# Reading a minibinder interface on a DUF2877 protein

A loop phenylalanine, with a tryptophan and a histidine nearby, gives this site its distinctive aromatic corner. The target is a DUF2877 domain-containing protein from Limosilactobacillus fermentum, and the binder is a 63-residue minibinder. Every structure and binding verdict here came from prediction, not measurement.

Target sequence: MFDTWYDSTYQPSSPLVDRCNALIELGRRATWPTGFQRPFNALVTGALDQEIAALQTEPGRGVAVLIGRGLGLTPAGDDFLLGYWLVNQTPGPWATAFQAALLEKISSPSYMTTVSRNYLQWALEGHFSGSLLALTNWLAGGDGQLTERVHSVIDYGNTSGRDTLAGMVAGLMQQTG

Starting binder: MKNYNGLTIFLIQLKNERFTLKIKKILKDGDGKDIDEKIKLETKKHEEAIKFLKKTDYKQSYF

In silico complex, binder last:
Amino acid sequence: MFDTWYDSTYQPSSPLVDRCNALIELGRRATWPTGFQRPFNALVTGALDQEIAALQTEPGRGVAVLIGRGLGLTPAGDDFLLGYWLVNQTPGPWATAFQAALLEKISSPSYMTTVSRNYLQWALEGHFSGSLLALTNWLAGGDGQLTERVHSVIDYGNTSGRDTLAGMVAGLMQQTG
Amino acid sequence: MKNYNGLTIFLIQLKNERFTLKIKKILKDGDGKDIDEKIKLETKKHEEAIKFLKKTDYKQSYF
Repeated sequence: MFDTWYDSTYQPSSPLVDRCNALIELGRRATWPTGFQRPFNALVTGALDQEIAALQTEPGRGVAVLIGRGLGLTPAGDDFLLGYWLVNQTPGPWATAFQAALLEKISSPSYMTTVSRNYLQWALEGHFSGSLLALTNWLAGGDGQLTERVHSVIDYGNTSGRDTLAGMVAGLMQQTG
Repeated sequence: MKNYNGLTIFLIQLKNERFTLKIKKILKDGDGKDIDEKIKLETKKHEEAIKFLKKTDYKQSYF
């Protein structure tokens, strides 16, 4: 019964689960400064629990409490949302609601960060930085090392890469358990 | 498996793993008559999502 319900294109030898768990565990221990003025591990172990709960159950509210949060050309909240979307963009009611909420906010006349608007629009269209794509490729079984892929992501900007990675880790934790 | 780009492969694999976990939860929590209907519904949603990802096959995903 189970075998007839799974997509026949699924690759049974994929290391995805183990590699996602390795990334999550790295995130639970990492103390990098972030754009939320908290160390990385705090973001994924409690500091953003209310925001993450809102993202899971009411994407509109979750987007609203994060969008524009922080300073700079790509606010920490925007970067977090981008990473969260990366791993949760598969079609369905949640993705539709998240997409609609994000588009509403970045299209608003009060939204002033042109660089972040462009990155978020590209992300909604399935386009991401090379370092994020290399990390997702590694998670899916590609060559390389976790530490190399993570360092490439967090080297971007002052805290933007870390904030994006935090969103990605939070998104993986909520769907993989 | 067809030669999909890396992002597409990642999303398909992640969706398959999440689907497996969801089915296991339905079977673990289930108490009879609704189980088959819930599984059929989730399977249809899953197949539609996978079909969409393959058709989209993210052509270019970088900045």

Initially, the binder's first helix laid L7 against target F128 and L133, while F10 and L14 shared target L16 and V87. Its second helix met target P91, and its tail reached target W122. Each mutant was built on and compared with the working design, meaning the best one so far.

## The first helix and its surroundings

L7V+L11N+Q13M+N16Y was strongly disfavored by the calculation. V7 still reached target F128 and L133, and N11 hydrogen-bonded to the target backbone at L86 and Q89. However, binder positions 10 and 13 left target A140, and L14 lost target V87 and L172. The new polar contacts apparently did not repay that hydrophobic packing.

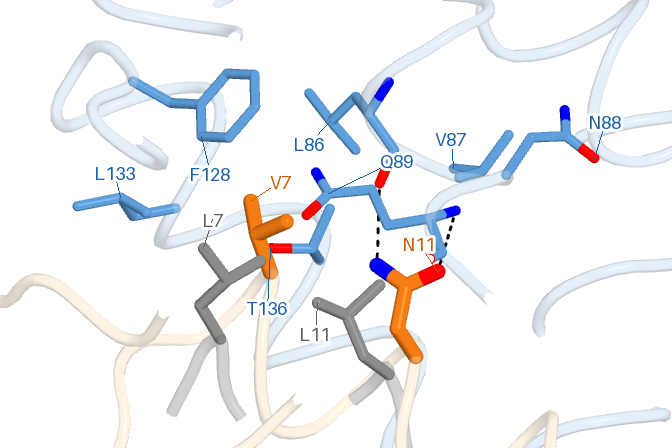
L7V and L11N near target L86, Q89 and F128, with old side chains gray, new ones orange and target residues blue. In every panel, a dashed line is a polar contact in that particular model; a bond that most other predictions lack is treated as absent in the text.

With L14H+N16R+T20M+L53F, predicted affinity was much lower, and no reliable pose emerged. L14 had rested on target L16, V87 and L172. A polar histidine plausibly suits that greasy patch poorly, though it was not tested alone.

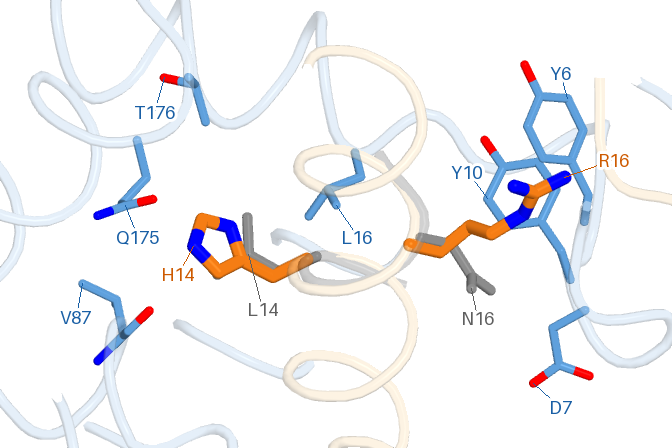
L14H and N16R, laid onto the earlier pose, near target Y10, L16 and V87.

R18K+T20Y+Y58S+Y62Q made the modelled interface deteriorate. R18 had hydrogen-bonded to target N88 and the backbone of V87 and G171, whereas lysine, lacking arginine's forked array of donors, only grazed target Q175. S58 gave up the tyrosine's bond to target Q89. These losses probably outweighed Y20's new packing against target Y6 and Y10.

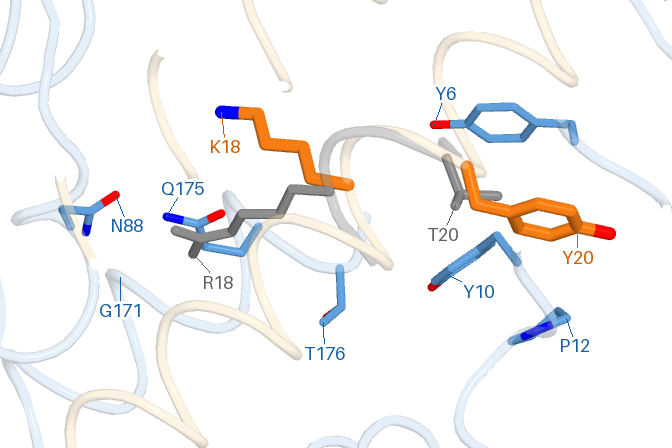
R18K and T20Y with target Y6, Y10, N88 and G171.

N3K+L7Y+Q13L+E17Y was favored by the calculation and became the working design. In a shifted pose, Y7 kept target F128 and L133, added packing on L86 and T136, and hydrogen-bonded to Q89 and the L86 backbone. A ring tipped with a hydroxyl seems suited to this partly polar pocket, although the credit cannot be separated. L13 covered target S14 and A140, Y17 kept target V17 but lost the bond to target Y10, and K3 made no lasting contact.

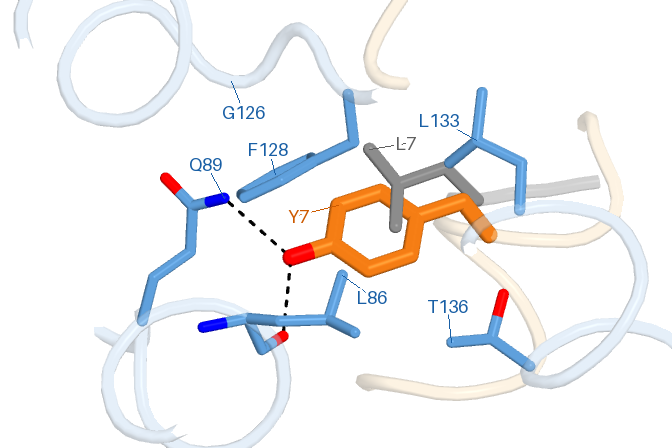
L7Y among target L86, Q89, F128, L133 and T136.

K3Y+G6N left predicted affinity about the same and was not kept. Binder position 3 stayed off the target. N6 hydrogen-bonded to target N137, which glycine had only brushed, but such a bond may merely replace one to water.

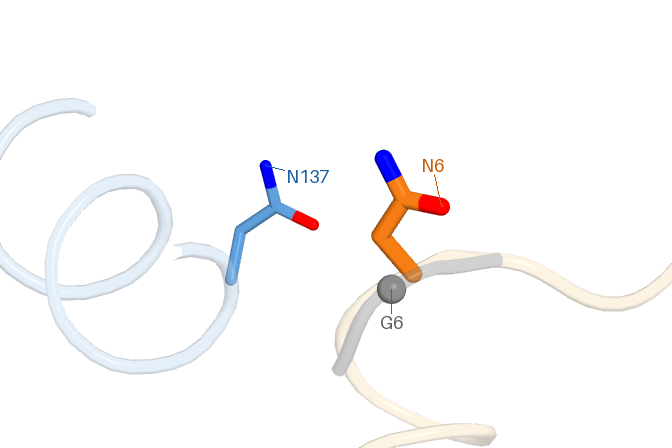
G6N beside target N137.

For R18H+Y58N, predicted affinity was lower. The shorter histidine traded arginine's network for a bond to the target backbone at Q175. N58 bonded to the backbone of target G126 but left Q89, and binder Q60 lost its own bond to G126. Positions 18 and 58 had again changed together, so either could be responsible.

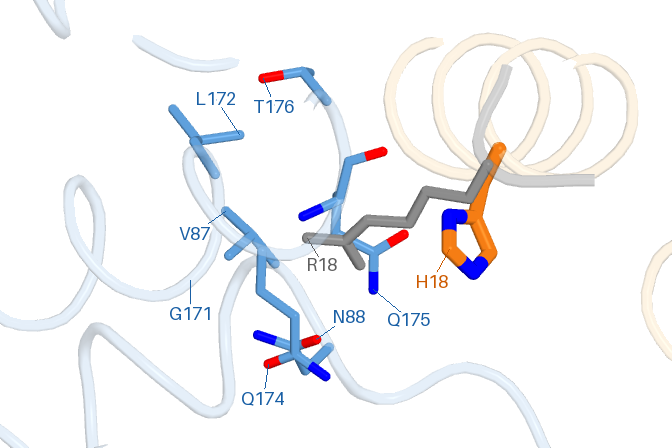
R18H near target V87, N88, G171 and Q175.

Under I12V+N16L, the modelled interface deteriorated sharply, and the binder could not be placed with confidence. I12 and N16 had only skimmed target W5 and Y6, respectively, so the contacts do not explain this result.

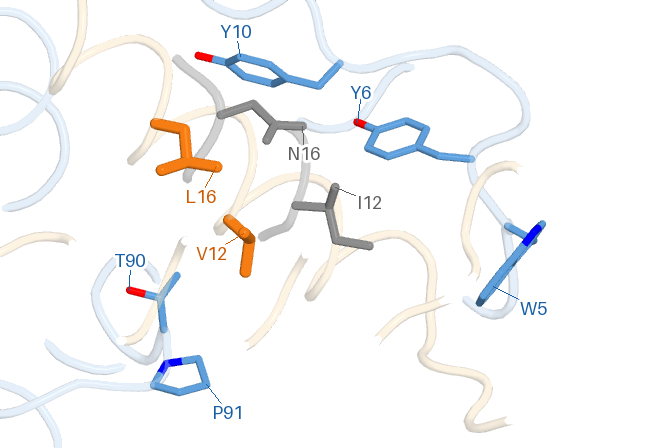
I12V and N16L with target W5, Y6 and Y10.

## Around target T90, P91 and W122

K15S+K59H was neither favored nor disfavored, and the working design stood. On the first helix, S15 replaced lysine's packing against target T90 with a hydrogen bond, apparently an even trade. In the tail, H59 touched target H127 as lightly as lysine had.

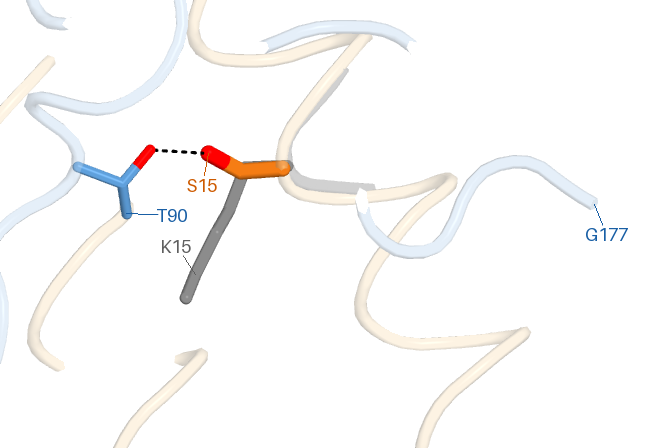
K15S beside target T90 and G177.

F52Y+F63V left the modelled interface about as good as before and was not retained. Y52 still lay against target P91, and the terminal V63 still met target W122. Neither contact seemed to require phenylalanine specifically.

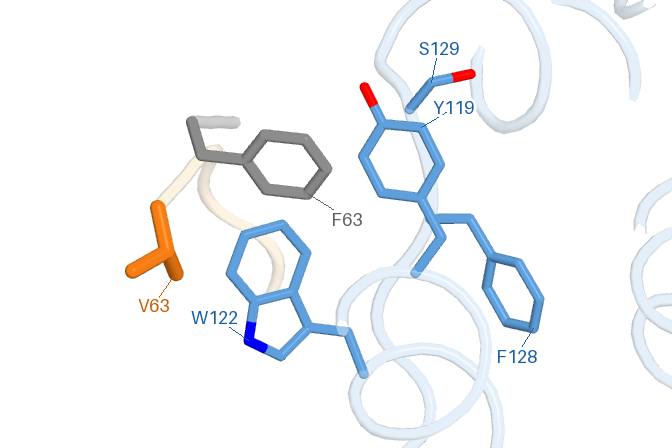
F63V with target Y119, W122 and F128.

## The hydrophobic face of the first helix

F10I+Y58V gave far lower predicted affinity, with no dependable pose. Binder F10 had spanned target L16, V87, T136 and L139, while Y58 lay against target Q89 and G126. Smaller, beta-branched side chains probably could not cover the same ground, though their separate costs are unknown.

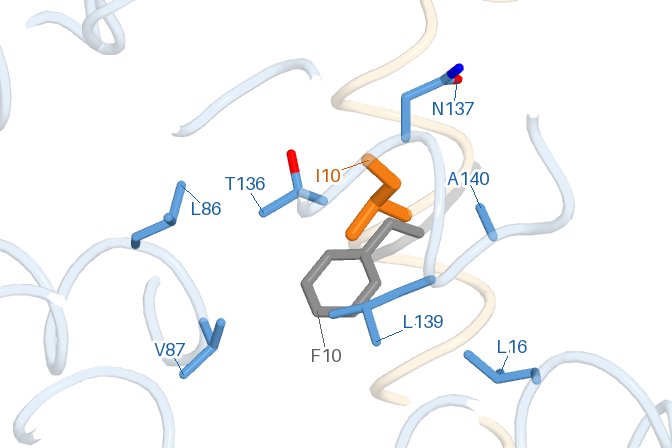
F10I among target L16, V87, T136 and L139.

The calculation heavily disfavored Y7W+L11F and found no convincing placement. Y7 had fitted between target L86, Q89 and F128, with L11 lightly touching the first two. Enlarging both helix neighbors may have crowded this spot, and tryptophan also lacks tyrosine's hydroxyl.

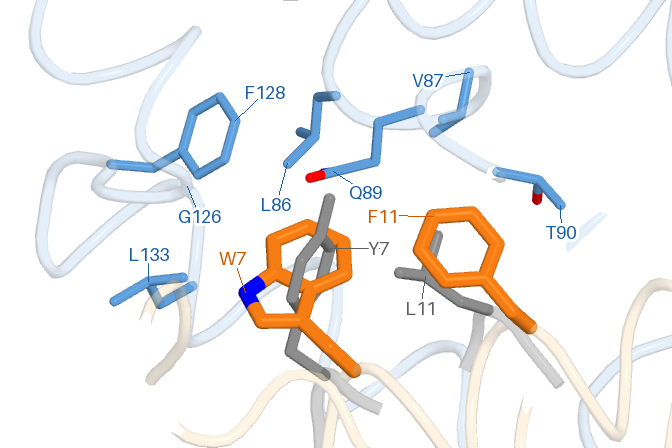
Y7W and L11F near target L86, Q89 and F128.

With G6L+F10V+Y17W+A49M, the modelled interface deteriorated severely, leaving the pose uncertain. Valine removed the central ring at binder position 10, while the other substitutions added bulk facing target N137, V17 and P91. Losing the ring is a reasonable suspect, given the isoleucine mutant, but crowding could also have contributed.

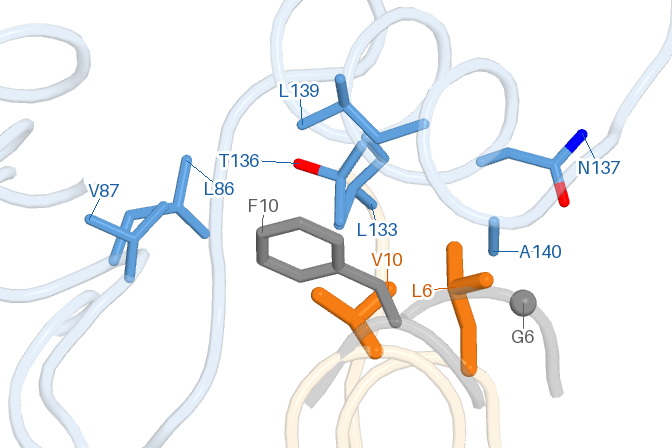
F10V and G6L with target V87, T136, N137 and L139.

## The Q89 to P91 loop and the helix contacts around it

T20I+L53F gave higher predicted affinity and was carried forward. On the second helix, L53 had reached only target P91, whereas F53 extended across Q89, T90 and P91. Aromatic rings often stack well on proline and flat stretches of backbone. I20 also gained packing against target Y10, where threonine had made no stable contact, so both may have helped.

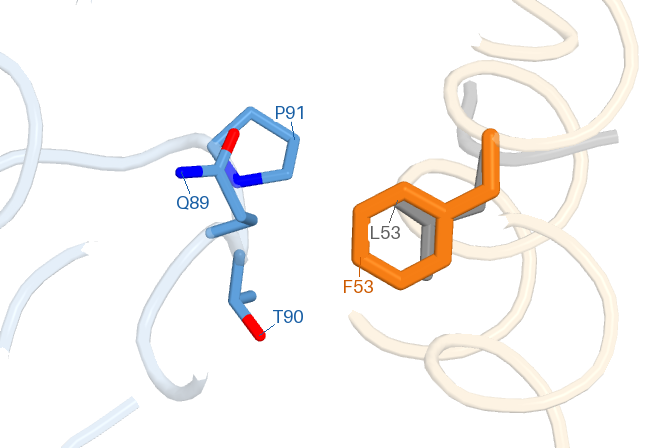
L53F against target Q89, T90 and P91.

Y7L+L13Q, restoring two starting residues, was disfavored. L7 kept the pocket's packing but lost the bond to the target L86 backbone, while Q13 bonded to target S14 and the A140 backbone. The pose shifted, taking L14 off target V87 and L172 and breaking R18's bond to V87. The added polar contacts apparently fell short of compensating.

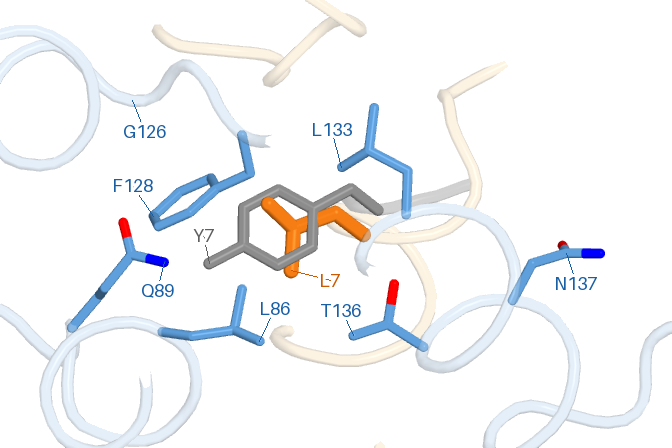
Y7L among target L86, F128, L133 and T136.

After F53Q+K59Y, predicted affinity was much lower. Q53 made no sustained contact with the target loop, and Y59 lost lysine's backbone bond to target H127. As the binder moved, A49 left target P91 and Y58 lost its bond to target Q89, suggesting that the second helix and tail had loosened together.

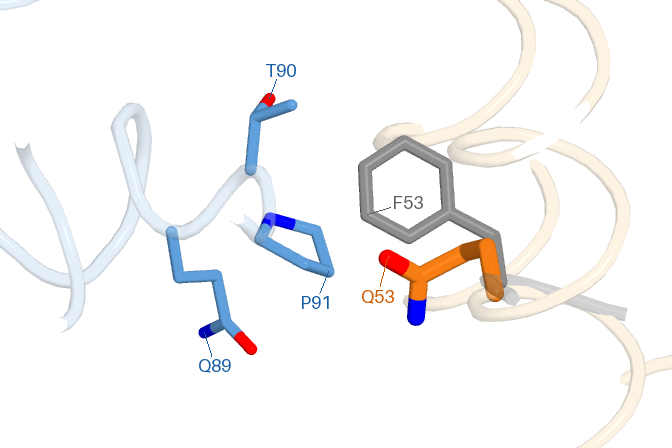
F53Q beside target Q89, T90 and P91.

The modelled interface deteriorated with I20F+F53Q. F20 preserved the packing against target Y10, but Q53 again let go of the loop, and in the shifted pose R18 lost its bonds to target V87 and N88. As the substitution shared with the previous mutant, F53Q is the likelier cause.

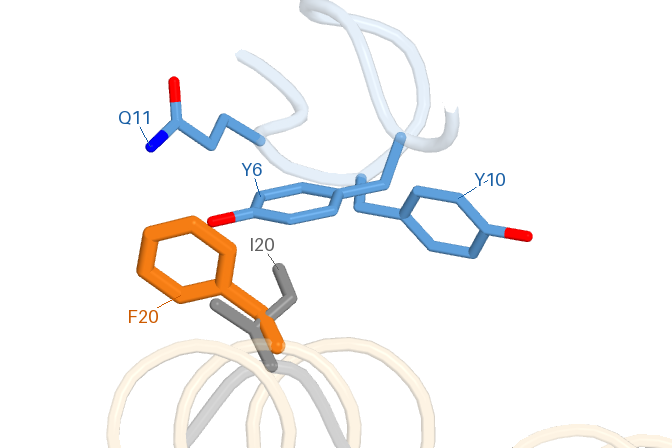
I20F near target Y6, Y10 and Q11.

Y7L+K15A+F52Y+Q60E left predicted affinity essentially level and was not adopted. L7 lost the bond to target L86, A15 left target T90, and Y52 stayed on target P91. E60 exchanged bonds to the target backbone at G126 and F128 for contact with G130. New packing by binder I9, F10 and L13, on target A140, L172 and L16 respectively, may have compensated. L14 and R18 lost the same contacts as in Y7L+L13Q, so that earlier decline may have owed something to losing L13.

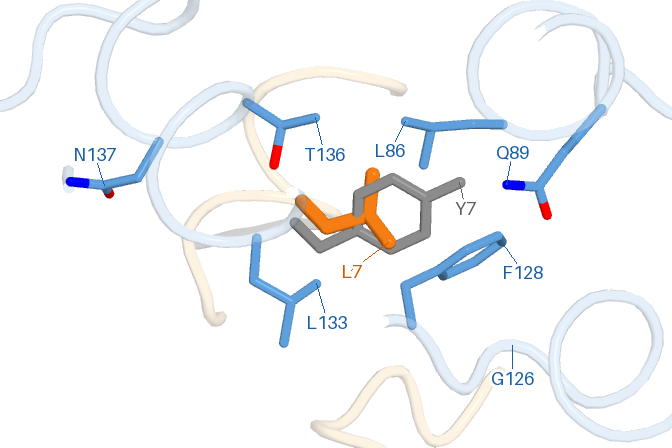
Y7L with target L86, Q89, F128 and L133.

## The whole interface

The best design overall carried N3K+L7Y+Q13L+E17Y+T20I+L53F. It had a confidently modelled interface and higher predicted affinity than the start.

Final binder: MKKYNGYTIFLILLKNYRFILKIKKILKDGDGKDIDEKIKLETKKHEEAIKFFKKTDYKQSYF

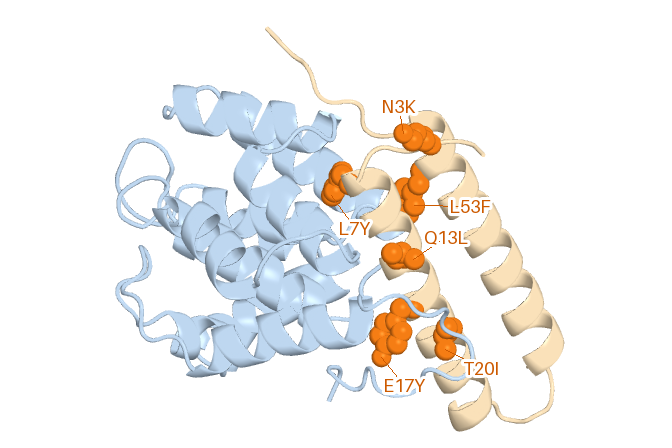
The final complex, with the target pale blue, the binder pale orange and side chains that differ from the start as orange spheres.

The predictions favor a first helix with a hydrophobic face: F10 spanning target L16, V87, T136 and L139, L14 against target L172, and L13 over target A140. Binder position 7 suits tyrosine, which packs against target F128 while bonding to the L86 backbone, although leucine was tolerated in one combination. At the polar edge, they favor R18 reaching target N88 and the nearby backbone, together with Y58 at target Q89. An aromatic F53 over the target's Q89 to P91 loop, paired with a hydrophobic I20 on target Y10, extends the interface.

Binder positions 3, 15, 52 and 63 appeared forgiving. The predictions argue against shrinking F10, putting polar residues at 14 or 53, enlarging 7 and 11 together, or shortening 18 and 58 together. Every mutant that replaced binder N16 was also strongly disfavored, for no clear structural reason. Because substitutions always came in groups, each of these preferences remains an inference.